The target is uS9, a protein of the small ribosomal subunit, and the binder is an 89-residue miniprotein.

Target sequence: MLEFTSQDVKVIHEVGGRKTSRVKVWLRFPGEGKIIVNDKPLEEYFGGRIFFHKIAKKPLELTGMLNQVDVIAQAIGGGVSAQAQALAHGISKALVALKEDWKTLLKKEGLLKRDPREKERKKYGLKRARRAPQYSKR

Starting design: GHHEGESEEERRERLKEELKYVNIRIEFAGPQYLTAINSIEEREKRDNKKGGKKSPKVFKRMKRLTLKQYKAKRKRLQRLKKILEELLA

The predicted pose of the binder on its target:
Amino acid sequence: MLEFTSQDVKVIHEVGGRKTSRVKVWLRFPGEGKIIVNDKPLEEYFGGRIFFHKIAKKPLELTGMLNQVDVIAQAIGGGVSAQAQALAHGISKALVALKEDWKTLLKKEGLLKRDPREKERKKYGLKRARRAPQYSKR
Amino acid sequence: GHHEGESEEERRERLKEELKYVNIRIEFAGPQYLTAINSIEEREKRDNKKGGKKSPKVFKRMKRLTLKQYKAKRKRLQRLKKILEELLA
Repeated sequence: MLEFTSQDVKVIHEVGGRKTSRVKVWLRFPGEGKIIVNDKPLEEYFGGRIFFHKIAKKPLELTGMLNQVDVIAQAIGGGVSAQAQALAHGISKALVALKEDWKTLLKKEGLLKRDPREKERKKYGLKRARRAPQYSKR
Repeated sequence: GHHEGESEEERRERLKEELKYVNIRIEFAGPQYLTAINSIEEREKRDNKKGGKKSPKVFKRMKRLTLKQYKAKRKRLQRLKKILEELLA
């Protein structure tokens, strides 16, 4: 987890995952409720598939932060459904970093579920599915 | 694209919304850059611990490229911001 803070502004970085999809999330508090995915507004990125808009916004709605933060995300891999779920996962992690009290609520709603392989990667503070070979020529 | 049937008020509101998105992208550019730099530095630390000896110049070049990409992104976004501000003047 990386955190960027001034006296009046917090920016929290988290990575969400679902299947092969990974979504890098930067959450800024305070904000105006703008959500940007791969340089496009959320609704443009997922098109008319309103179900995926709802999935992505759910952690913000549950915490009352929908119009209180800005989110930028970079999604890679997987299908659209997996990307929406990975985005929700990343936003949920950023919200817990912003206010720990939300952990119980978000966990109860299943929004903090982890890829089983990720729970073995606490050592570096970043999510890695498995230990990769560490060659001098990567 | 031109939006047929769009009133001047509707056009102005659309441009204001576009400007808000550009401003937010500008504000996140720095944090995204620092995240990328931190990732490169963590790779370097792991390489050193494993006894691997990539040249320090490899990691320095990666950071220089990242900085150049950040500067280009910021310049492009600032130009877009200026254009939108002029259209709204």

Every structure and effect described here comes from computer prediction, with no binding measured.

The starting design lays its first helix across the target's β-strands. In the middle, binder Phe28 rests among target Val11, Trp26, Leu27, Arg28, Asp70 and Ile72. To one side, binder Tyr21, Ile24 and Arg25 gather around target Ile36. To the other, binder Gln32 and Thr35 meet target Trp26, Thr35 with a hydrogen bond. Binder Glu17, Arg25 and Glu27 form salt bridges with target Lys34, Asp39 and Arg28, respectively.

Each design is compared with the parent sequence, the best so far, and all changes are in the binder.

Q: Lys45, on the first helix, has no lasting contact with the target. Is the target predicted to be bound less tightly after Lys45Glu?

A: No, about equally tightly. The binder shifts, but Glu45 finds no partner either, which probably explains why reversing the charge matters so little. The parent sequence stays.

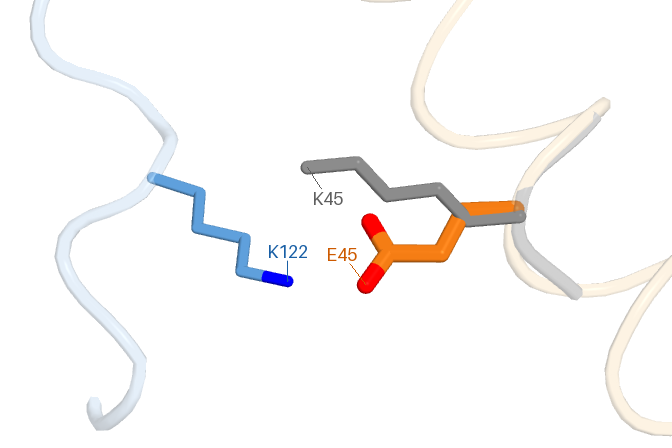
Lys45Glu near target Lys122, with the old binder laid onto the new placement; in the close-ups, old side chains are gray, new ones orange and target residues blue. Only one of the repeated predictions is pictured each time, with dashes for its possible hydrogen bonds; the discussion ignores those that don't recur across predictions.

Q: Binder Arg43 lies near the like charge of target Arg138. Does predicted binding rise after Arg43Glu?

A: No, it falls, and the change is dropped. One might expect repulsion to become attraction, but the binder moves and Glu43 forms no stable contact. The contacts do not explain the loss.

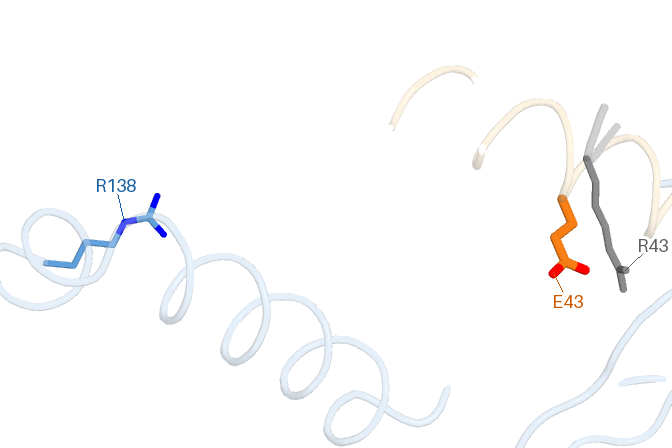
Arg43Glu, shown with target Arg138.

Q: Lys54, in a binder loop, lies against target Arg138 despite their shared positive charge. Would Lys54Met be expected to help or hurt the interaction?

A: Neither, really. The binder shifts and Met54 has no persistent contact. Losing the repulsion may offset losing the packing, or both may be unimportant. Lys54 stays.

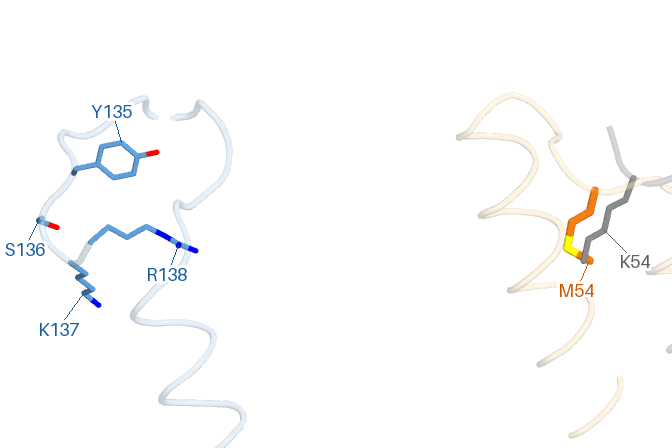
Lys54Met, shown with target Tyr135, Ser136, Lys137 and Arg138.

Q: Binder Ile24 sits against target Lys34, Ile36, Asp70 and Ile72. Which label fits the prediction for Ile24Val: beneficial, detrimental or neutral?

A: Beneficial. Val24 gives up target Ile72 but keeps the others, and the binder settles differently. Valine is still branched and hydrophobic, and being one carbon smaller may let the helix seat more comfortably. This design becomes the parent sequence.

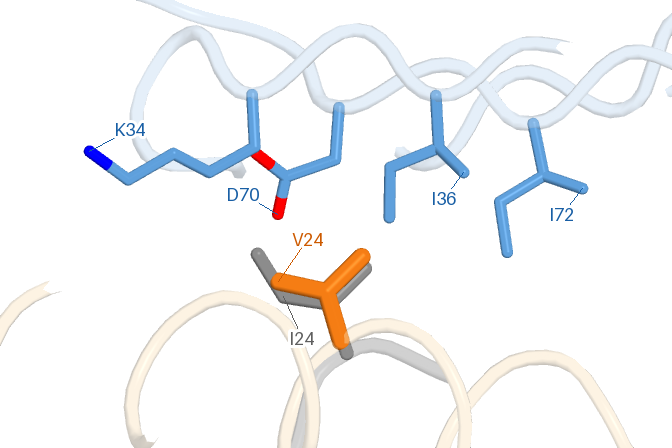
Ile24Val, shown with target Lys34, Ile36, Asp70 and Ile72.

Q: Binder Phe28 now touches target Val11, Trp26, Leu27, Arg28, Asp70, Val71 and Ile72. Is the Phe28His variant predicted to bind more tightly than the parent sequence?

A: No; predicted binding is far weaker, and the binder can no longer be placed reliably. Histidine keeps a flat ring, but a smaller and more polar one, probably a poor match for this largely hydrophobic patch. Phe28 stays.

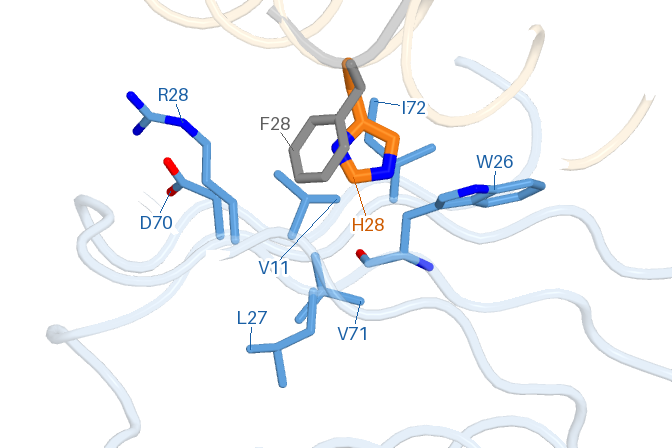
Phe28His, with the variant laid onto the earlier design's placement, among target Val11, Trp26, Leu27, Arg28, Asp70, Val71 and Ile72.

Q: Binder Glu27 forms a salt bridge with target Arg28. In which direction does Glu27Leu shift predicted affinity?

A: Upward. Leu27 lies against that same arginine, whose side chain offers a nonpolar stretch as well as a charge. An exposed salt bridge competes with water, so covering that stretch may be worth more. Leu27 joins Val24 in the parent sequence.

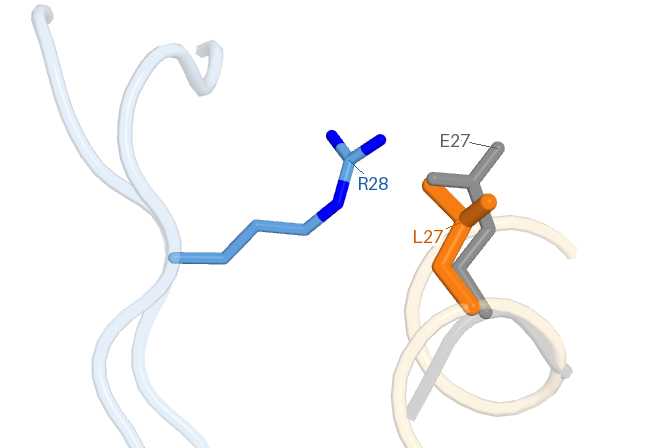
Glu27Leu, shown with target Arg28.

Q: Binder Tyr21 rests on target Lys34, Ile36 and Pro41. Is the target expected to be bound less tightly after Tyr21Leu?

A: Yes, less tightly. Leu21 keeps target Ile36 and Pro41 but loses Lys34. The broad ring seems to span a surface that leucine cannot cover, so Tyr21 is retained.

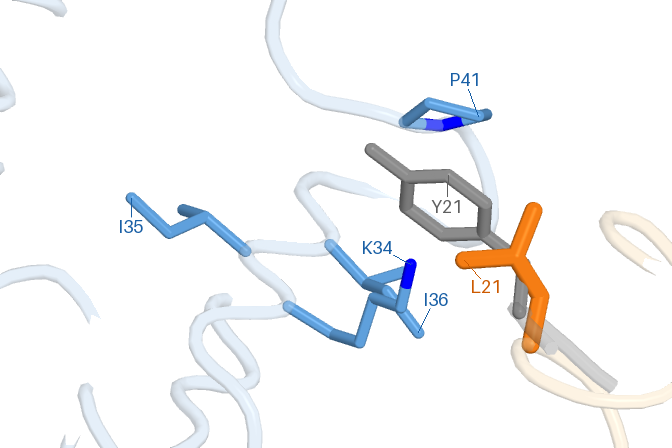
Tyr21Leu, shown with target Lys34, Ile35, Ile36 and Pro41.

Q: Binder Arg25 touches target Ile36 and pairs with Asp39, while binder Phe28 fills the central patch. Binder Gln32 meets target Trp26, and binder Leu34 grazes target Leu2. Does predicted binding rise after Arg25Asn/Phe28Trp/Gln32Phe/Leu34Phe?

A: No, it falls sharply, leaving no dependable model of the complex. Asparagine cannot make the salt bridge, and the larger rings may crowd the interface, but no single change can be blamed. None is kept.

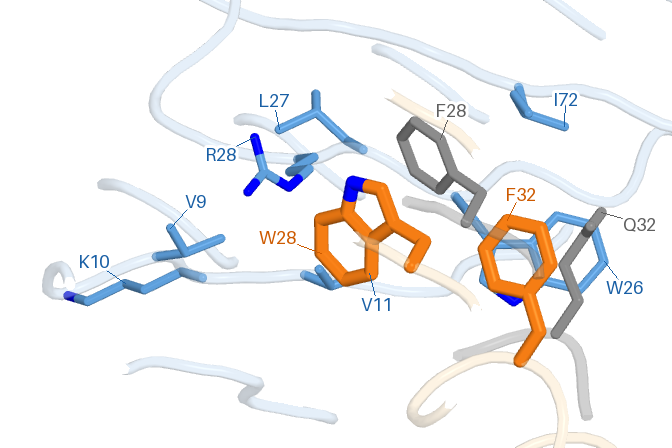
Phe28Trp and Gln32Phe, with the variant laid onto the earlier design's placement, among target Val9, Lys10, Val11, Trp26, Leu27, Arg28 and Ile72.

Q: Binder Leu27 covers target Arg28, and binder Phe28, Gln32 and Leu34 sit as just described. Would Leu27Met/Phe28Val/Gln32Phe/Leu34Ile be expected to help or hurt?

A: Hurt, and badly; where the binder sits becomes uncertain. Valine may leave much of the phenylalanine's space empty, although its effect cannot be separated from the others. The parent sequence stands.

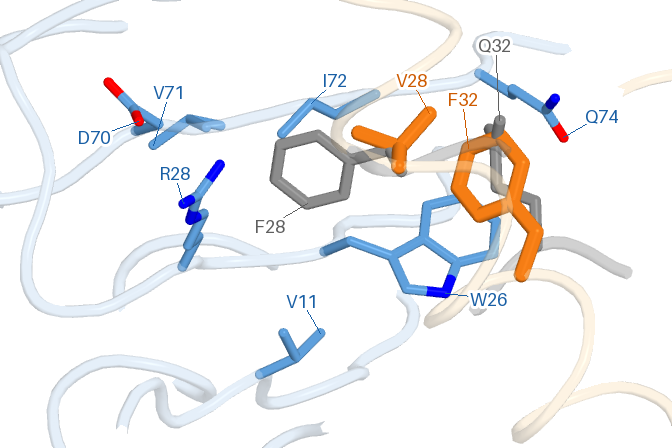
Phe28Val and Gln32Phe, shown with target Val11, Trp26, Arg28, Asp70, Val71, Ile72 and Gln74.

Q: Binder Val24 contacts target Lys34, Ile36 and Asp70. Is Val24Ala predicted to be beneficial, detrimental or neutral?

A: Detrimental. Ala24 only brushes target Ile36, and new contacts elsewhere, binder Gln32 with target Ile72 and binder Thr35 with target Leu2, do not compensate. The site appears to have a preferred size, with isoleucine a little large and alanine too small. Val24 stays.

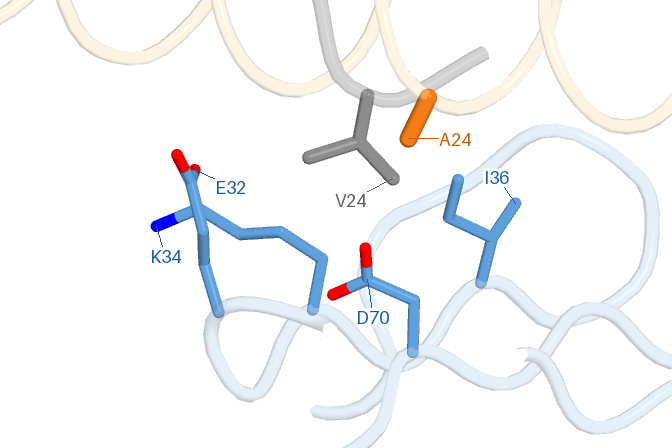
Val24Ala, shown with target Glu32, Lys34, Ile36 and Asp70.

Q: Arg46, farther along the binder's first helix, makes no regular contact with the target. Is the Arg46Tyr variant modelled to bind more tightly than the parent sequence?

A: No, predicted binding is essentially unchanged. Binder Thr35 picks up target Leu2, but Tyr46 itself finds nothing to settle on, so its ring presumably adds little. This design is not adopted.

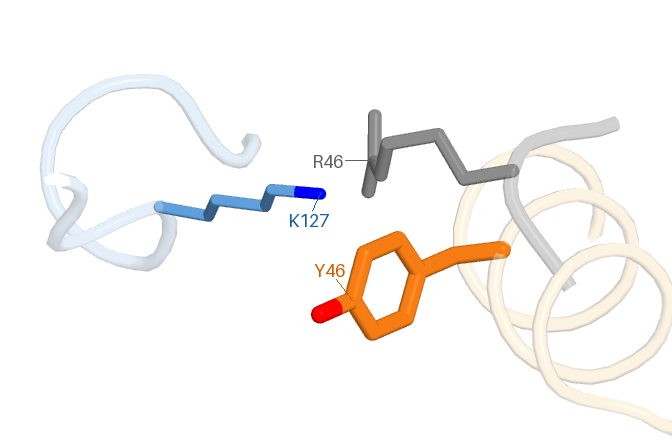
Arg46Tyr, shown with target Lys127.

Q: Binder Gln32 lies on target Trp26, while binder Ser39, Arg43 and Arg46 have no lasting target contacts in the current parent sequence. Which way does Gln32Met/Ser39Glu/Arg43Glu/Arg46Tyr move predicted affinity?

A: Upward, and all four changes are carried forward. The binder repositions, and Met32 reaches target Ile72 and Gln74 as well as Trp26, plausibly extending the hydrophobic center with its flexible chain. Binder Glu39 forms a salt bridge with target Lys24, binder Tyr46 now rests on target Tyr124, and binder Glu43 remains unpartnered.

The credit belongs to the set. Alone, in earlier parent sequences, Arg43Glu was unfavorable and Arg46Tyr neutral, so they may depend on context or simply be riding along.

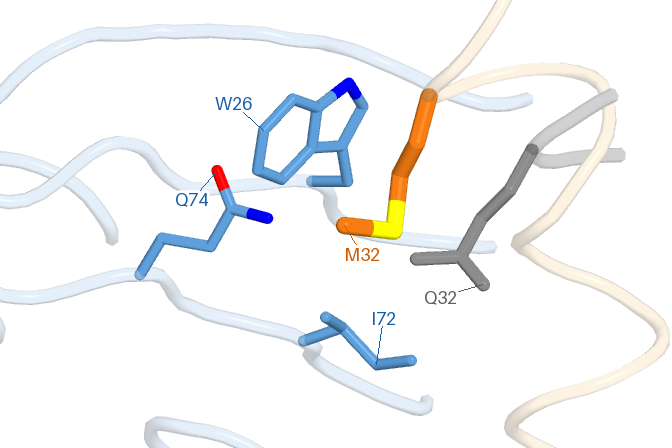
Gln32Met, shown with target Trp26, Ile72 and Gln74.

Q: Binder Arg25 touches target Ile36 and Ile72 and pairs with Asp39. Binder Met32 and Tyr46 hold their new contacts, and binder Lys49 has no regular partner. Is the target predicted to be bound less tightly after Arg25Lys/Met32Ala/Tyr46Phe/Lys49Arg?

A: Yes, much less tightly, with no trustworthy placement of the binder. Three changes look conservative, though lysine lacks arginine's broad, flat head. Alanine removes most of the side chain that covered target Trp26, making it a reasonable but unproven suspect. The set is discarded.

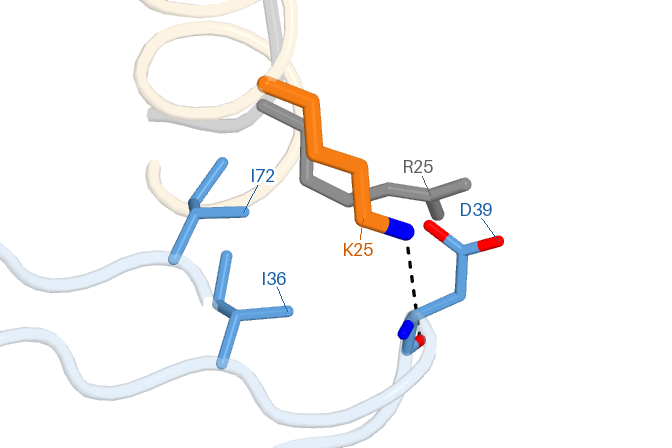
Arg25Lys, shown with target Ile36, Asp39 and Ile72.

Q: Binder Phe28 occupies the central patch, flanked by binder Pro31 on target Val11 and binder Met32 on target Trp26, Ile72 and Gln74. Binder Glu42 just grazes target Leu126 and Lys127. Does computed binding rise after Phe28Arg/Pro31Ala/Met32Tyr/Glu42Asp?

A: No, it falls steeply, and the complex has no well-defined arrangement. Putting a positive charge in a hydrophobic patch beside target Arg28 is probably costly, but the other changes may contribute. None is carried forward.

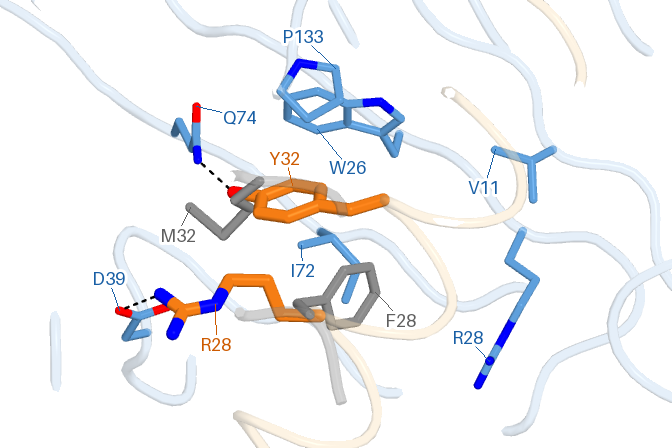
Phe28Arg and Met32Tyr, shown with target Val11, Trp26, Arg28, Asp39, Ile72, Gln74 and Pro133.

Q: In the present parent sequence, the binder's loop residue Lys54 has no sustained contact with the target. Would Lys54Leu be predicted to help or hurt?

A: Hurt. The binder shifts, and Leu54 gains no contact. Methionine was neutral here in an earlier parent sequence, so losing the charge is not a sufficient explanation, and the contacts offer no other. Lys54 stays.

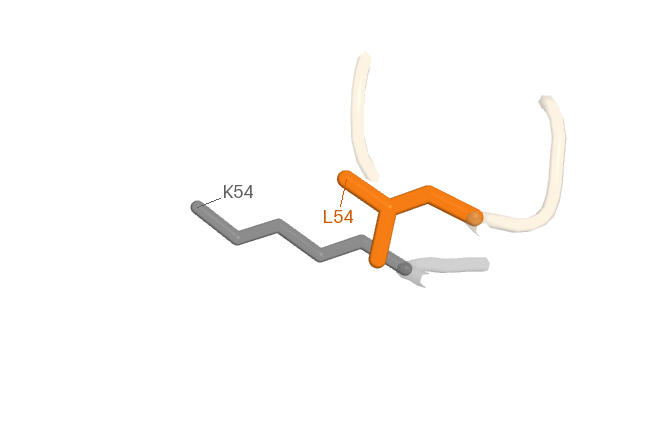
Lys54Leu, with no target residue close enough to be drawn.

Q: Binder Phe28 still lies among target Val11, Trp26, Leu27, Arg28, Asp70, Val71 and Ile72. Is the predicted effect of Phe28Gln beneficial, detrimental or neutral?

A: Strongly detrimental, and the binder's position again becomes unreliable. Like histidine, glutamine offers polar groups where the target seems to need a broad nonpolar face. Phe28 is retained.

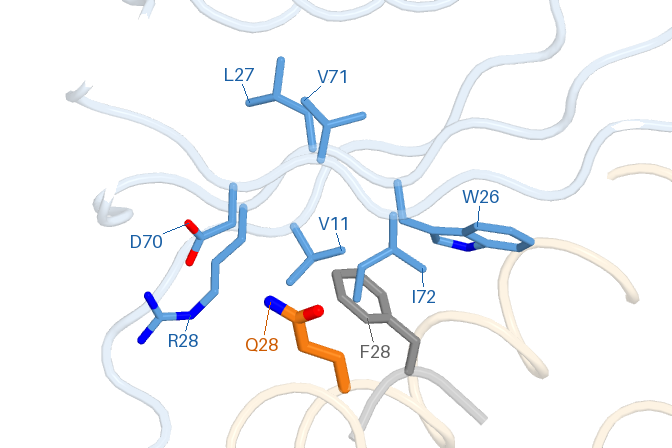
Phe28Gln, shown with target Val11, Trp26, Leu27, Arg28, Asp70, Val71 and Ile72.

The best design overall carries Ile24Val/Glu27Leu/Gln32Met/Ser39Glu/Arg43Glu/Arg46Tyr. It is predicted to bind far better than the starting design, and its interface is modelled with confidence.

Final design: GHHEGESEEERRERLKEELKYVNVRILFAGPMYLTAINEIEEEEKYDNKKGGKKSPKVFKRMKRLTLKQYKAKRKRLQRLKKILEELLA

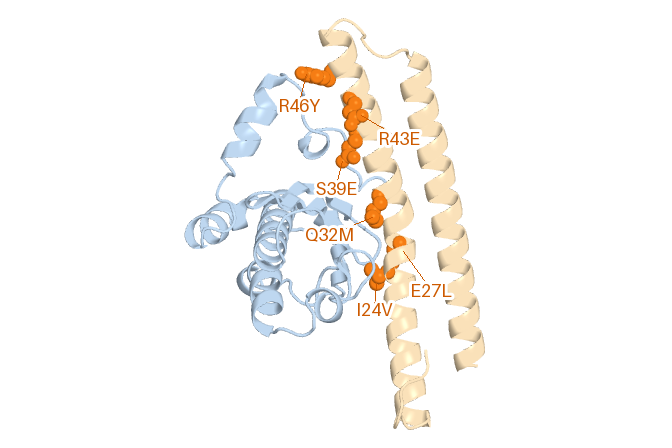
The whole final complex, with the target pale blue, the binder pale orange and the side chains that differ from the start as orange spheres.

What does this target want from a binder? The predictions favor a helix laid across its strands, anchored by phenylalanine at binder position 28 on the patch around target Val11, Trp26 and Ile72. Every design replacing that residue fares far worse, although only histidine and glutamine are tried alone. Around the anchor, they favor a broad ring at binder position 21, a valine-sized hydrophobic group at 24, and leucine over glutamate at 27, against target Arg28.

Methionine at binder position 32, glutamate at 39 facing target Lys24, and tyrosine at 46 on target Tyr124 are favored as part of a set. The best design also retains binder Thr35's hydrogen bond to target Trp26 and the salt bridges of binder Glu17 and Arg25 to target Lys34 and Asp39, none tested in isolation.

The predictions argue against a polar residue at the anchor, against leucine at binder position 21 or alanine at 24, and against expecting gains from lone changes at 43, 45, 46 or 54, where the new side chains find nothing on the target to hold.